A nanobody against a pineapple protease inhibitor, mutant by mutant

The starting design is a nanobody that sits against its target, the inhibitor of trypsin and Hageman factor-like protein from Ananas comosus, using all three CDRs and part of its framework. Every structure and binding effect described here is computed, and none has been measured.

Target sequence: MSQCDKHDPSYHCPGKSYWPELVGAKPLDAKAVILSENPHVDNVVIAVYPAIAPPDFCCNRVYVWIDRPDGTVKFPPMID

Starting nanobody: QVQLQESGGGLVQPGGSLRLSCTASESILRLIMVGWYRQISGKERELVARIFIEMGMIDYSDSVKGRFTITRDNTKNTVYLQMNSLKRGDTAVYYCNAKARRGGVLTSIWGQGTQVTVSS

Predicted starting complex, target first:
């Protein structure tokens, strides 16, 4: 089950949570790396920036922001 | 745990400027990301601007590009949002958020918010 929280400072996410090395990668390659490196992540969302992100924060979710539909990872992926 | 304190909100006329401050209780160099979000009444909280501390990358929402600037002062553990050319649609509660890694665990920390009202 996903664990999402709205503004609770005690909410903590285990495992690797930040992938700066994936900036510039192909989004499907980045997704594969994220899924392999943190088994608690099961929801990798590939989205064209600047799509609207939800206001919550989920330990199982990583946004992979790409600069255009056929583009590459624009910002460091992180649990969000 | 890291605490964030916002300041600088207030009432301003359209076309005016404000500078928001977000001061962290410890060095911002230890944070992953610091950002500003806002909640316009009746809407969900949305990103305004964020800075990824280690890489120095800055991300602005399209609605504020060219008008708002995020900066930091590492010696004061403070991130600023300079808001120029303010519009009535910028009226919102503005929140500071940080992402920090402590003891192998990522946390997301929010400030209490500061009201910005653009009205004539």

Residues are numbered sequentially along each chain, not by an antibody scheme. CDR2 lies across a largely nonpolar patch around target Y49, F75 and P76, while CDR1 meets target Y18 and M78. CDR3 follows the target loop from H12 to S17 and reaches target F57, and the framework rests on target H7, P50 and P55. Each mutant is made from, and compared with, the best design so far, the incumbent.

We begin with I32V/R101L. In CDR1, I32 lies against target Y18 and M78; in CDR3, R101 hydrogen-bonds to target S17 and the G15 backbone. Predicted binding is reduced. The mutant cannot be placed reliably, but a leucine side chain cannot make arginine's hydrogen bonds and valine has less reach than isoleucine, so either could contribute.

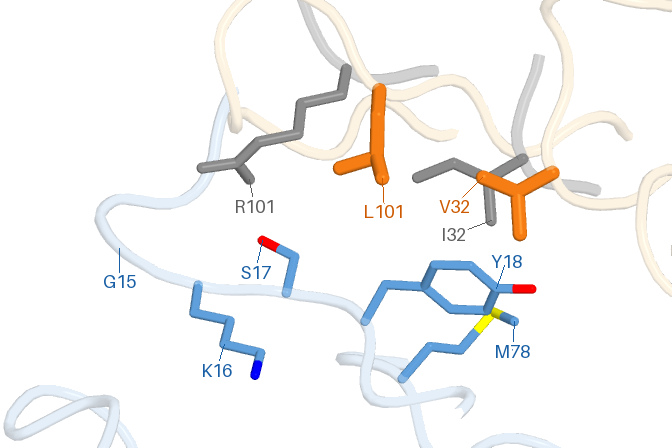
I32V/R101L near target G15, S17, Y18 and M78, with old side chains gray, new ones orange and target residues blue. The close-ups each come from a single predicted structure, whose polar contacts are dashed; a bond that most other predictions lack is treated as absent in the text.

M55S/D59I changes two CDR2 residues: M55 touches target P20, V23 and P76, and D59 hydrogen-bonds to target Y49 while resting on it and F75. The pair is predicted to weaken binding. No trustworthy pose emerges, so lost nonpolar surface and a lost hydrogen bond are only candidate explanations.

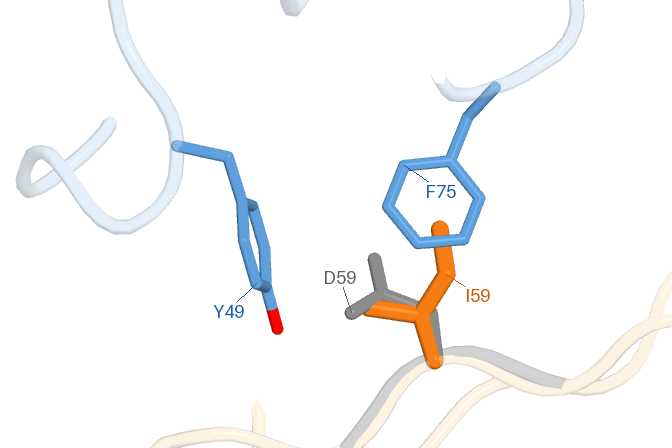
D59I beside target Y49 and F75, with the mutant laid onto the earlier design's pose.

D59W/V105Y replaces the same aspartate, by target Y49 and F75, along with a CDR3 valine that touches target H12 and C13. Predicted binding is greatly improved, and this becomes the incumbent. W59 gives up the hydrogen bond but spans target Y49, A53, W65 and F75, while Y105 extends to target P14. Binder L47 also gains target A53, and binder M57 gains target V23. The larger rings probably cover surface previously left open, though their contributions cannot be separated here.

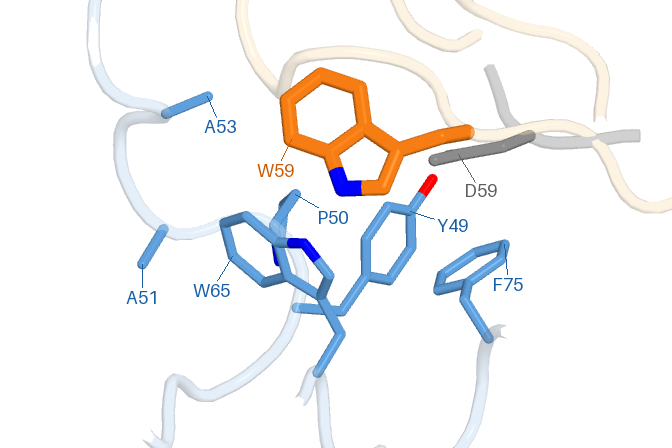
D59W among target Y49, A53, W65 and F75.

R50V/R101N exchanges two arginines. In CDR2, R50 forms a salt bridge with target D80, and R101 has its hydrogen bonds to target G15 and S17. Binding is predicted to weaken sharply. There is no dependable structure to inspect, but valine cannot pair with a carboxylate, and asparagine may be too short to reach the loop.

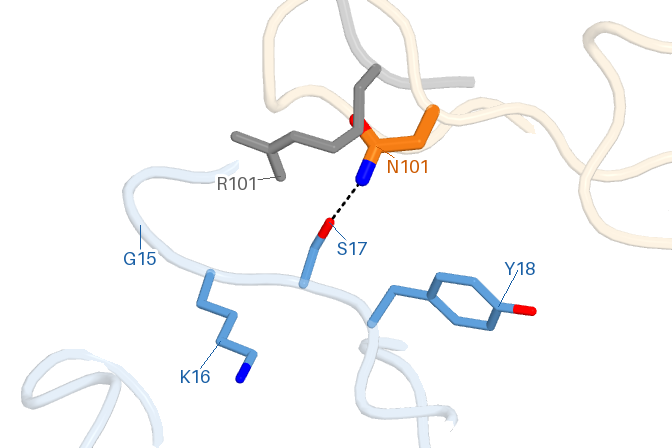
R101N alongside target G15, K16, S17 and Y18.

In M57W/W59L, the methionine touching target V23, F75 and P76 becomes tryptophan, and the tryptophan on target Y49, A53, W65 and F75 becomes leucine. Predicted binding is much reduced. L59 keeps only target Y49 and F75, W57 leaves target F75, and binder M55 loses its contacts, although binder F52 picks up target Y18. Leucine may underfill its site while the added bulk at 57 displaces a neighbor.

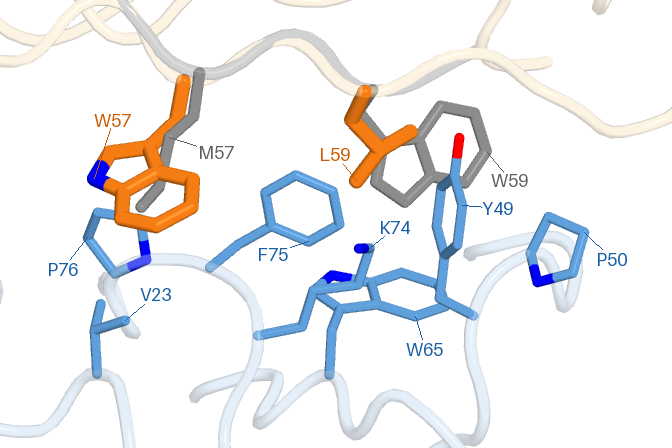
M57W/W59L with target V23, Y49, W65, F75 and P76.

F52E alters a single CDR2 residue, whose ring sits on target F75, P76 and M78. The result is a large reduction in predicted binding. The glutamate only grazes target Y18 and M78, and binder I32, R45 and L47 lose contacts, despite a new hydrogen bond from binder E54 to target Y18. A charge is probably a poor substitute for a ring on this greasy patch.

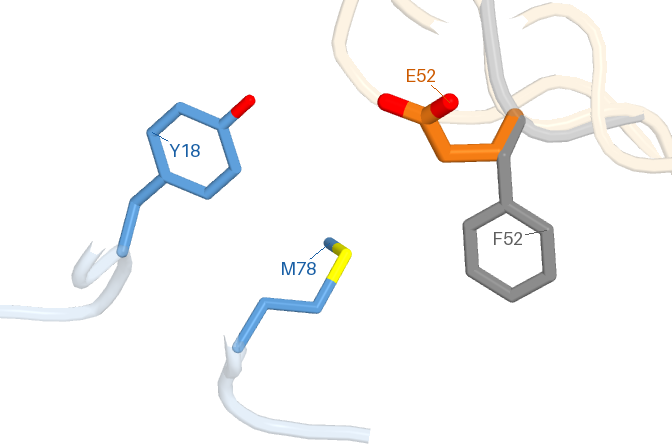
F52E near target Y18 and M78, with the old binder laid onto the new pose.

L106D/T107W changes neighbors in CDR3. L106 pairs its backbone with that of target C13 and nestles against target S17, F57 and I79; T107 just brushes target P9, Y11 and H12. This is predicted to weaken binding greatly. D106 hydrogen-bonds to target S17 but loses the backbone pairing and the nonpolar contacts, while W107 settles on target H12. Binder I32 and M55 also shed contacts. I suspect the missing leucine, but the pair does not isolate it.

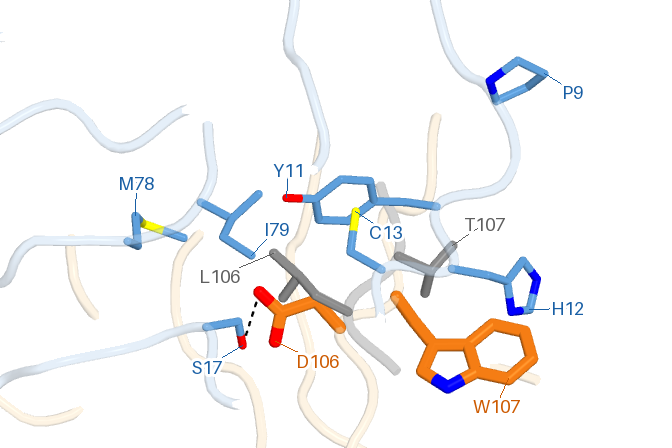
L106D/T107W with target H12, C13, S17 and I79.

F52L/G104I replaces the ring on target F75, P76 and M78 and a CDR3 glycine that skims target C13, P14 and G15. Predicted binding is essentially unchanged, and the incumbent stays. The nanobody sits differently, with L52 on target A53 and I104 against target K16, making backbone hydrogen bonds with target S17 and Y18. The new arrangement may compensate for the old, so this does not show that leucine can do the ring's job.

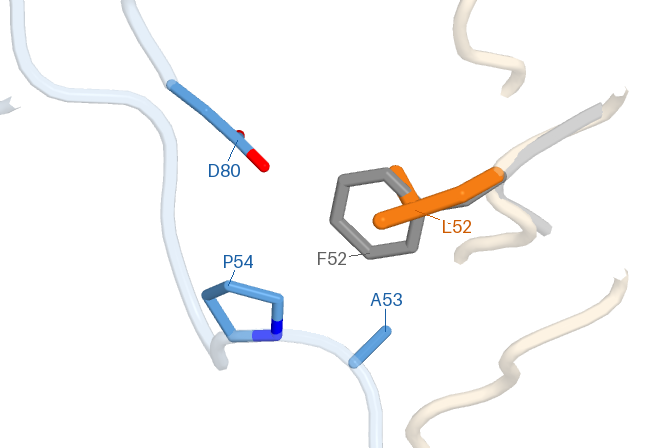
F52L near target A53, P54 and D80, with the old binder laid onto the new pose.

Both mutations in K99W/Y105I fall in CDR3, where K99 lies along target F57 and M78 and Y105 covers target H12, C13 and P14. Predicted binding drops steeply, and the pose is uncertain. Tryptophan may be too broad for the slender lysine's space, and isoleucine may cover less of the loop.

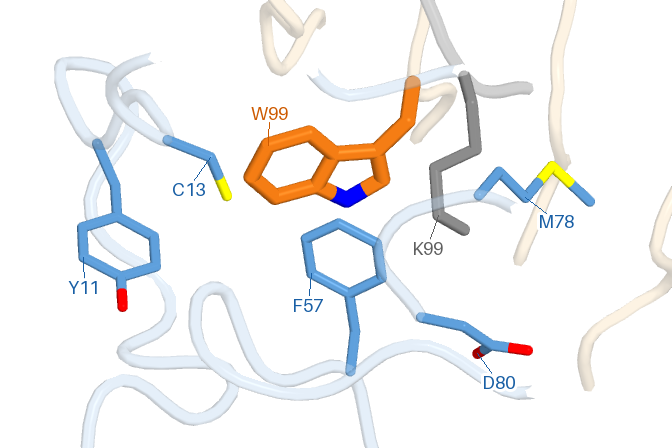
K99W among target Y11, C13, F57, M78 and D80.

F52V/I58Y puts valine in place of the ring on target F75, P76 and M78, and tyrosine at a CDR2 position that hardly reaches target Y49 and F75. Predicted binding is strongly reduced. Without a credible pose the cause is unclear, though valine plausibly leaves the patch underfilled.

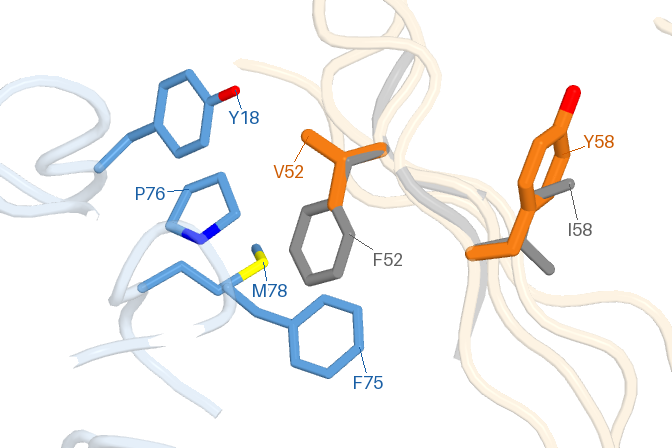
F52V/I58Y near target Y18, F75, P76 and M78, with the mutant laid onto the earlier design's pose.

F52Y/Y105I adds a hydroxyl to that same ring and replaces the tyrosine over target H12, C13 and P14. Together they are predicted to weaken binding severely. Y52 retains only a glancing contact with target M78, I105 holds only target H12, and binder R45 loses its hydrogen bond to target H7. Either a poorly accommodated hydroxyl or reduced loop coverage could be responsible.

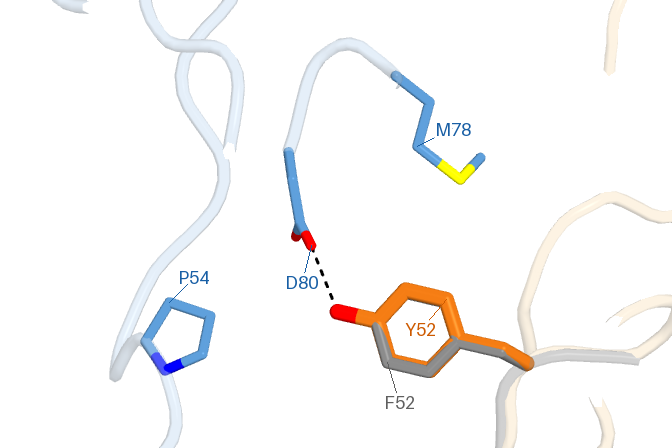
F52Y near target P54, M78 and D80, with the old binder laid onto the new pose.

M55L/W59D changes the methionine on target P20, V23 and P76 and restores aspartate where tryptophan meets target Y49, A53, W65 and F75. Predicted binding is reduced. L55 keeps only target P20; D59 recovers its hydrogen bond to target Y49 but misses A53 and W65. That bond may be worth less than the ring's coverage, although position 55 has changed too.

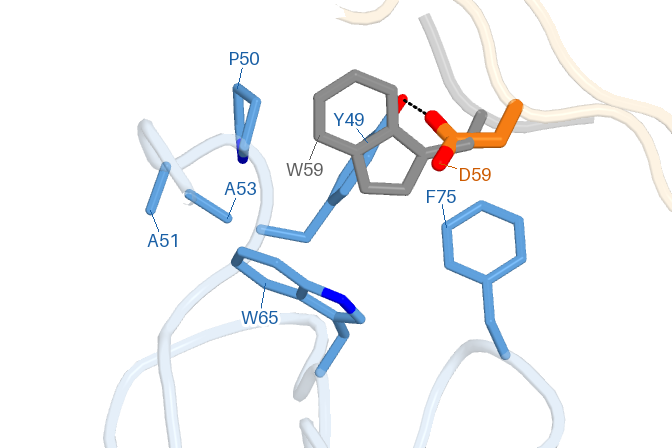
W59D among target Y49, A53, W65 and F75.

F52L/S108P again puts leucine in place of the ring on target F75, P76 and M78, now with proline for a CDR3 serine touching target F57. Predicted binding falls a long way. The pose shifts, leaving L52 scarcely in contact with target D80 and P108 against target H12. Proline may distort CDR3, and nothing appears to make up for the ring this time.

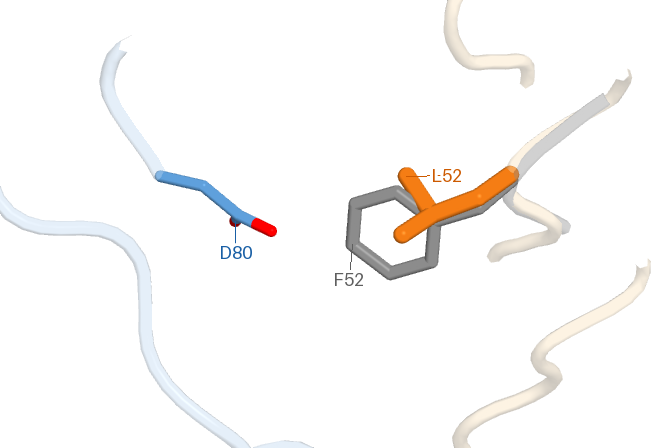
F52L near target D80, with the old binder laid onto the new pose.

M55L now comes alone, at the position touching target P20, V23 and P76. It is predicted to strengthen binding and is carried forward. The leucine only skims those residues, while binder E54 gains a hydrogen bond to target Y18, so a shorter side chain may let CDR2 settle more favorably. This also points to W59D as the liability in M55L/W59D.

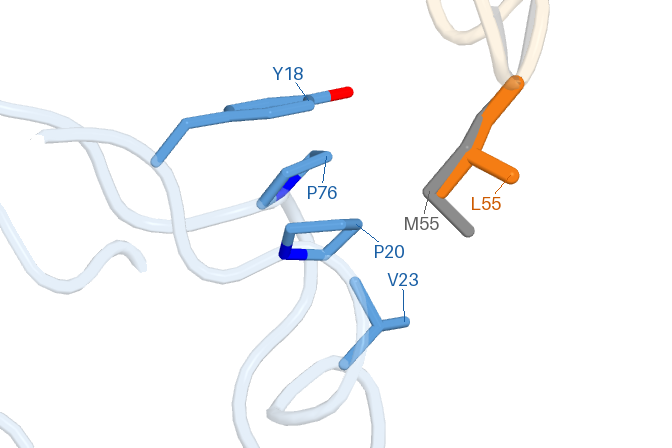
M55L with target Y18, P20, V23 and P76.

On this new incumbent, W59V replaces the tryptophan spanning target Y49, A53, W65 and F75. Predicted binding is reduced. Valine reaches only target Y49 and F75, binder E54 loses its hydrogen bond, and binder L106 and W110 come away from target M78 and H7, respectively. Being nonpolar is apparently not enough at 59: like leucine and aspartate, valine lacks the indole's reach.

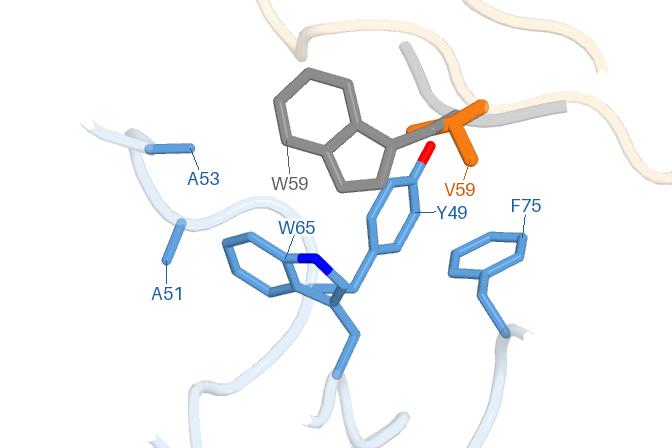
W59V among target Y49, A53, W65 and F75.

I32M/M57E changes the isoleucine against target Y18 and M78 and the methionine against target V23, F75 and P76. Binding is predicted to be much weaker. M32 keeps the same partners, but E57 loses target V23 and binder L106 loses target M78. A carboxylate on nonpolar surface seems the likelier problem, though I32M may contribute.

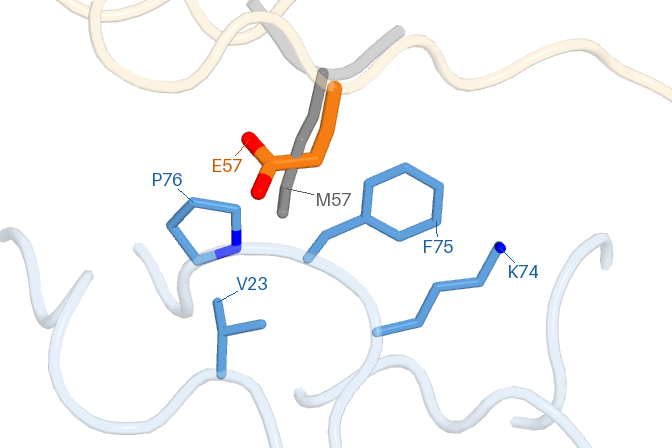
M57E beside target V23, K74, F75 and P76.

G104L adds a side chain where glycine lightly touches target C13, P14 and G15. Predicted binding is greatly reduced. Leucine touches them just as lightly, and binder R45 loses its hydrogen bond to target H7, so the contacts explain little. Perhaps this pose needs glycine's backbone freedom; the earlier isoleucine was accommodated alongside F52L and in a different pose.

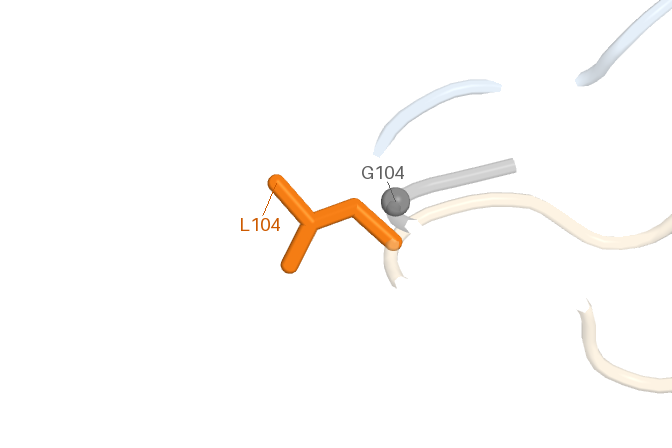
G104L, with no target residue close enough to be drawn.

M33A/I58T alters two marginal contacts, M33 in CDR1 with target M78 and I58 in CDR2 with target F75. Predicted binding is improved, and the mutant becomes the incumbent. Binder A33 and R50 now sit against target M78, binder I32 and L106 leave it, and T58 remains peripheral. Trimming position 33 may allow a better fit around target M78, but neither mutation is tested alone.

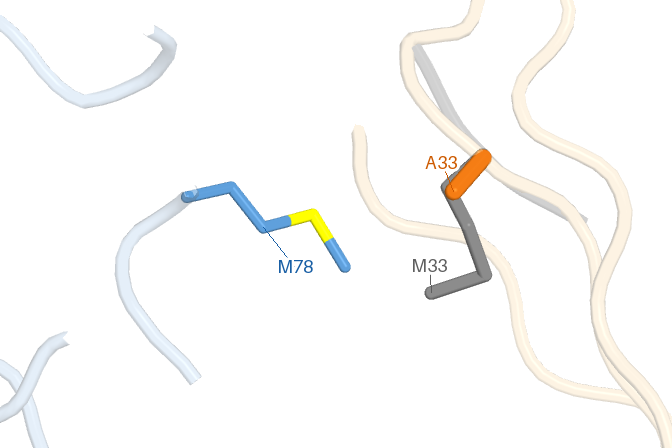
M33A beside target M78.

That design is the best of the series. It carries M33A/M55L/I58T/D59W/V105Y, its interface is confidently modelled, and its predicted binding is greatly improved over the start.

Final nanobody: QVQLQESGGGLVQPGGSLRLSCTASESILRLIAVGWYRQISGKERELVARIFIELGMTWYSDSVKGRFTITRDNTKNTVYLQMNSLKRGDTAVYYCNAKARRGGYLTSIWGQGTQVTVSS

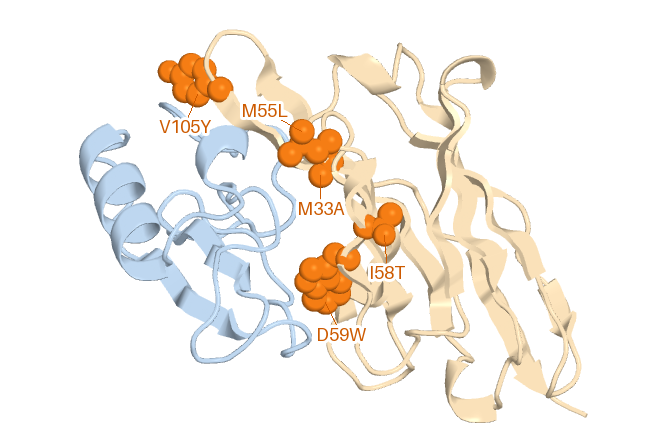
The final complex, with the target pale blue, the binder pale orange and side chains that differ from the start as orange spheres.

For this target, the predictions favor a broad nonpolar CDR2 face: tryptophan at 59 across target Y49, A53, W65 and F75, phenylalanine at 52 on target F75, P76 and M78, and methionine at 57 reaching target V23. At the edge, leucine is preferred to methionine at 55, and the smaller A33 and T58 are favored as a pair.

The other preferences rest mostly on double mutants and are less certain. In CDR3 they are tyrosine at 105 over target H12 to P14, leucine at 106 against target F57 and I79, and K99 and S108 beside target F57. Long, positively charged side chains supply polar links, from R50 to target D80 and from R101 to target G15 and S17. The predictions argue against acidic residues on the nonpolar patches, smaller side chains at 59, replacing the ring at 52 or those arginines, and adding bulk at G104 while the nanobody sits in this pose.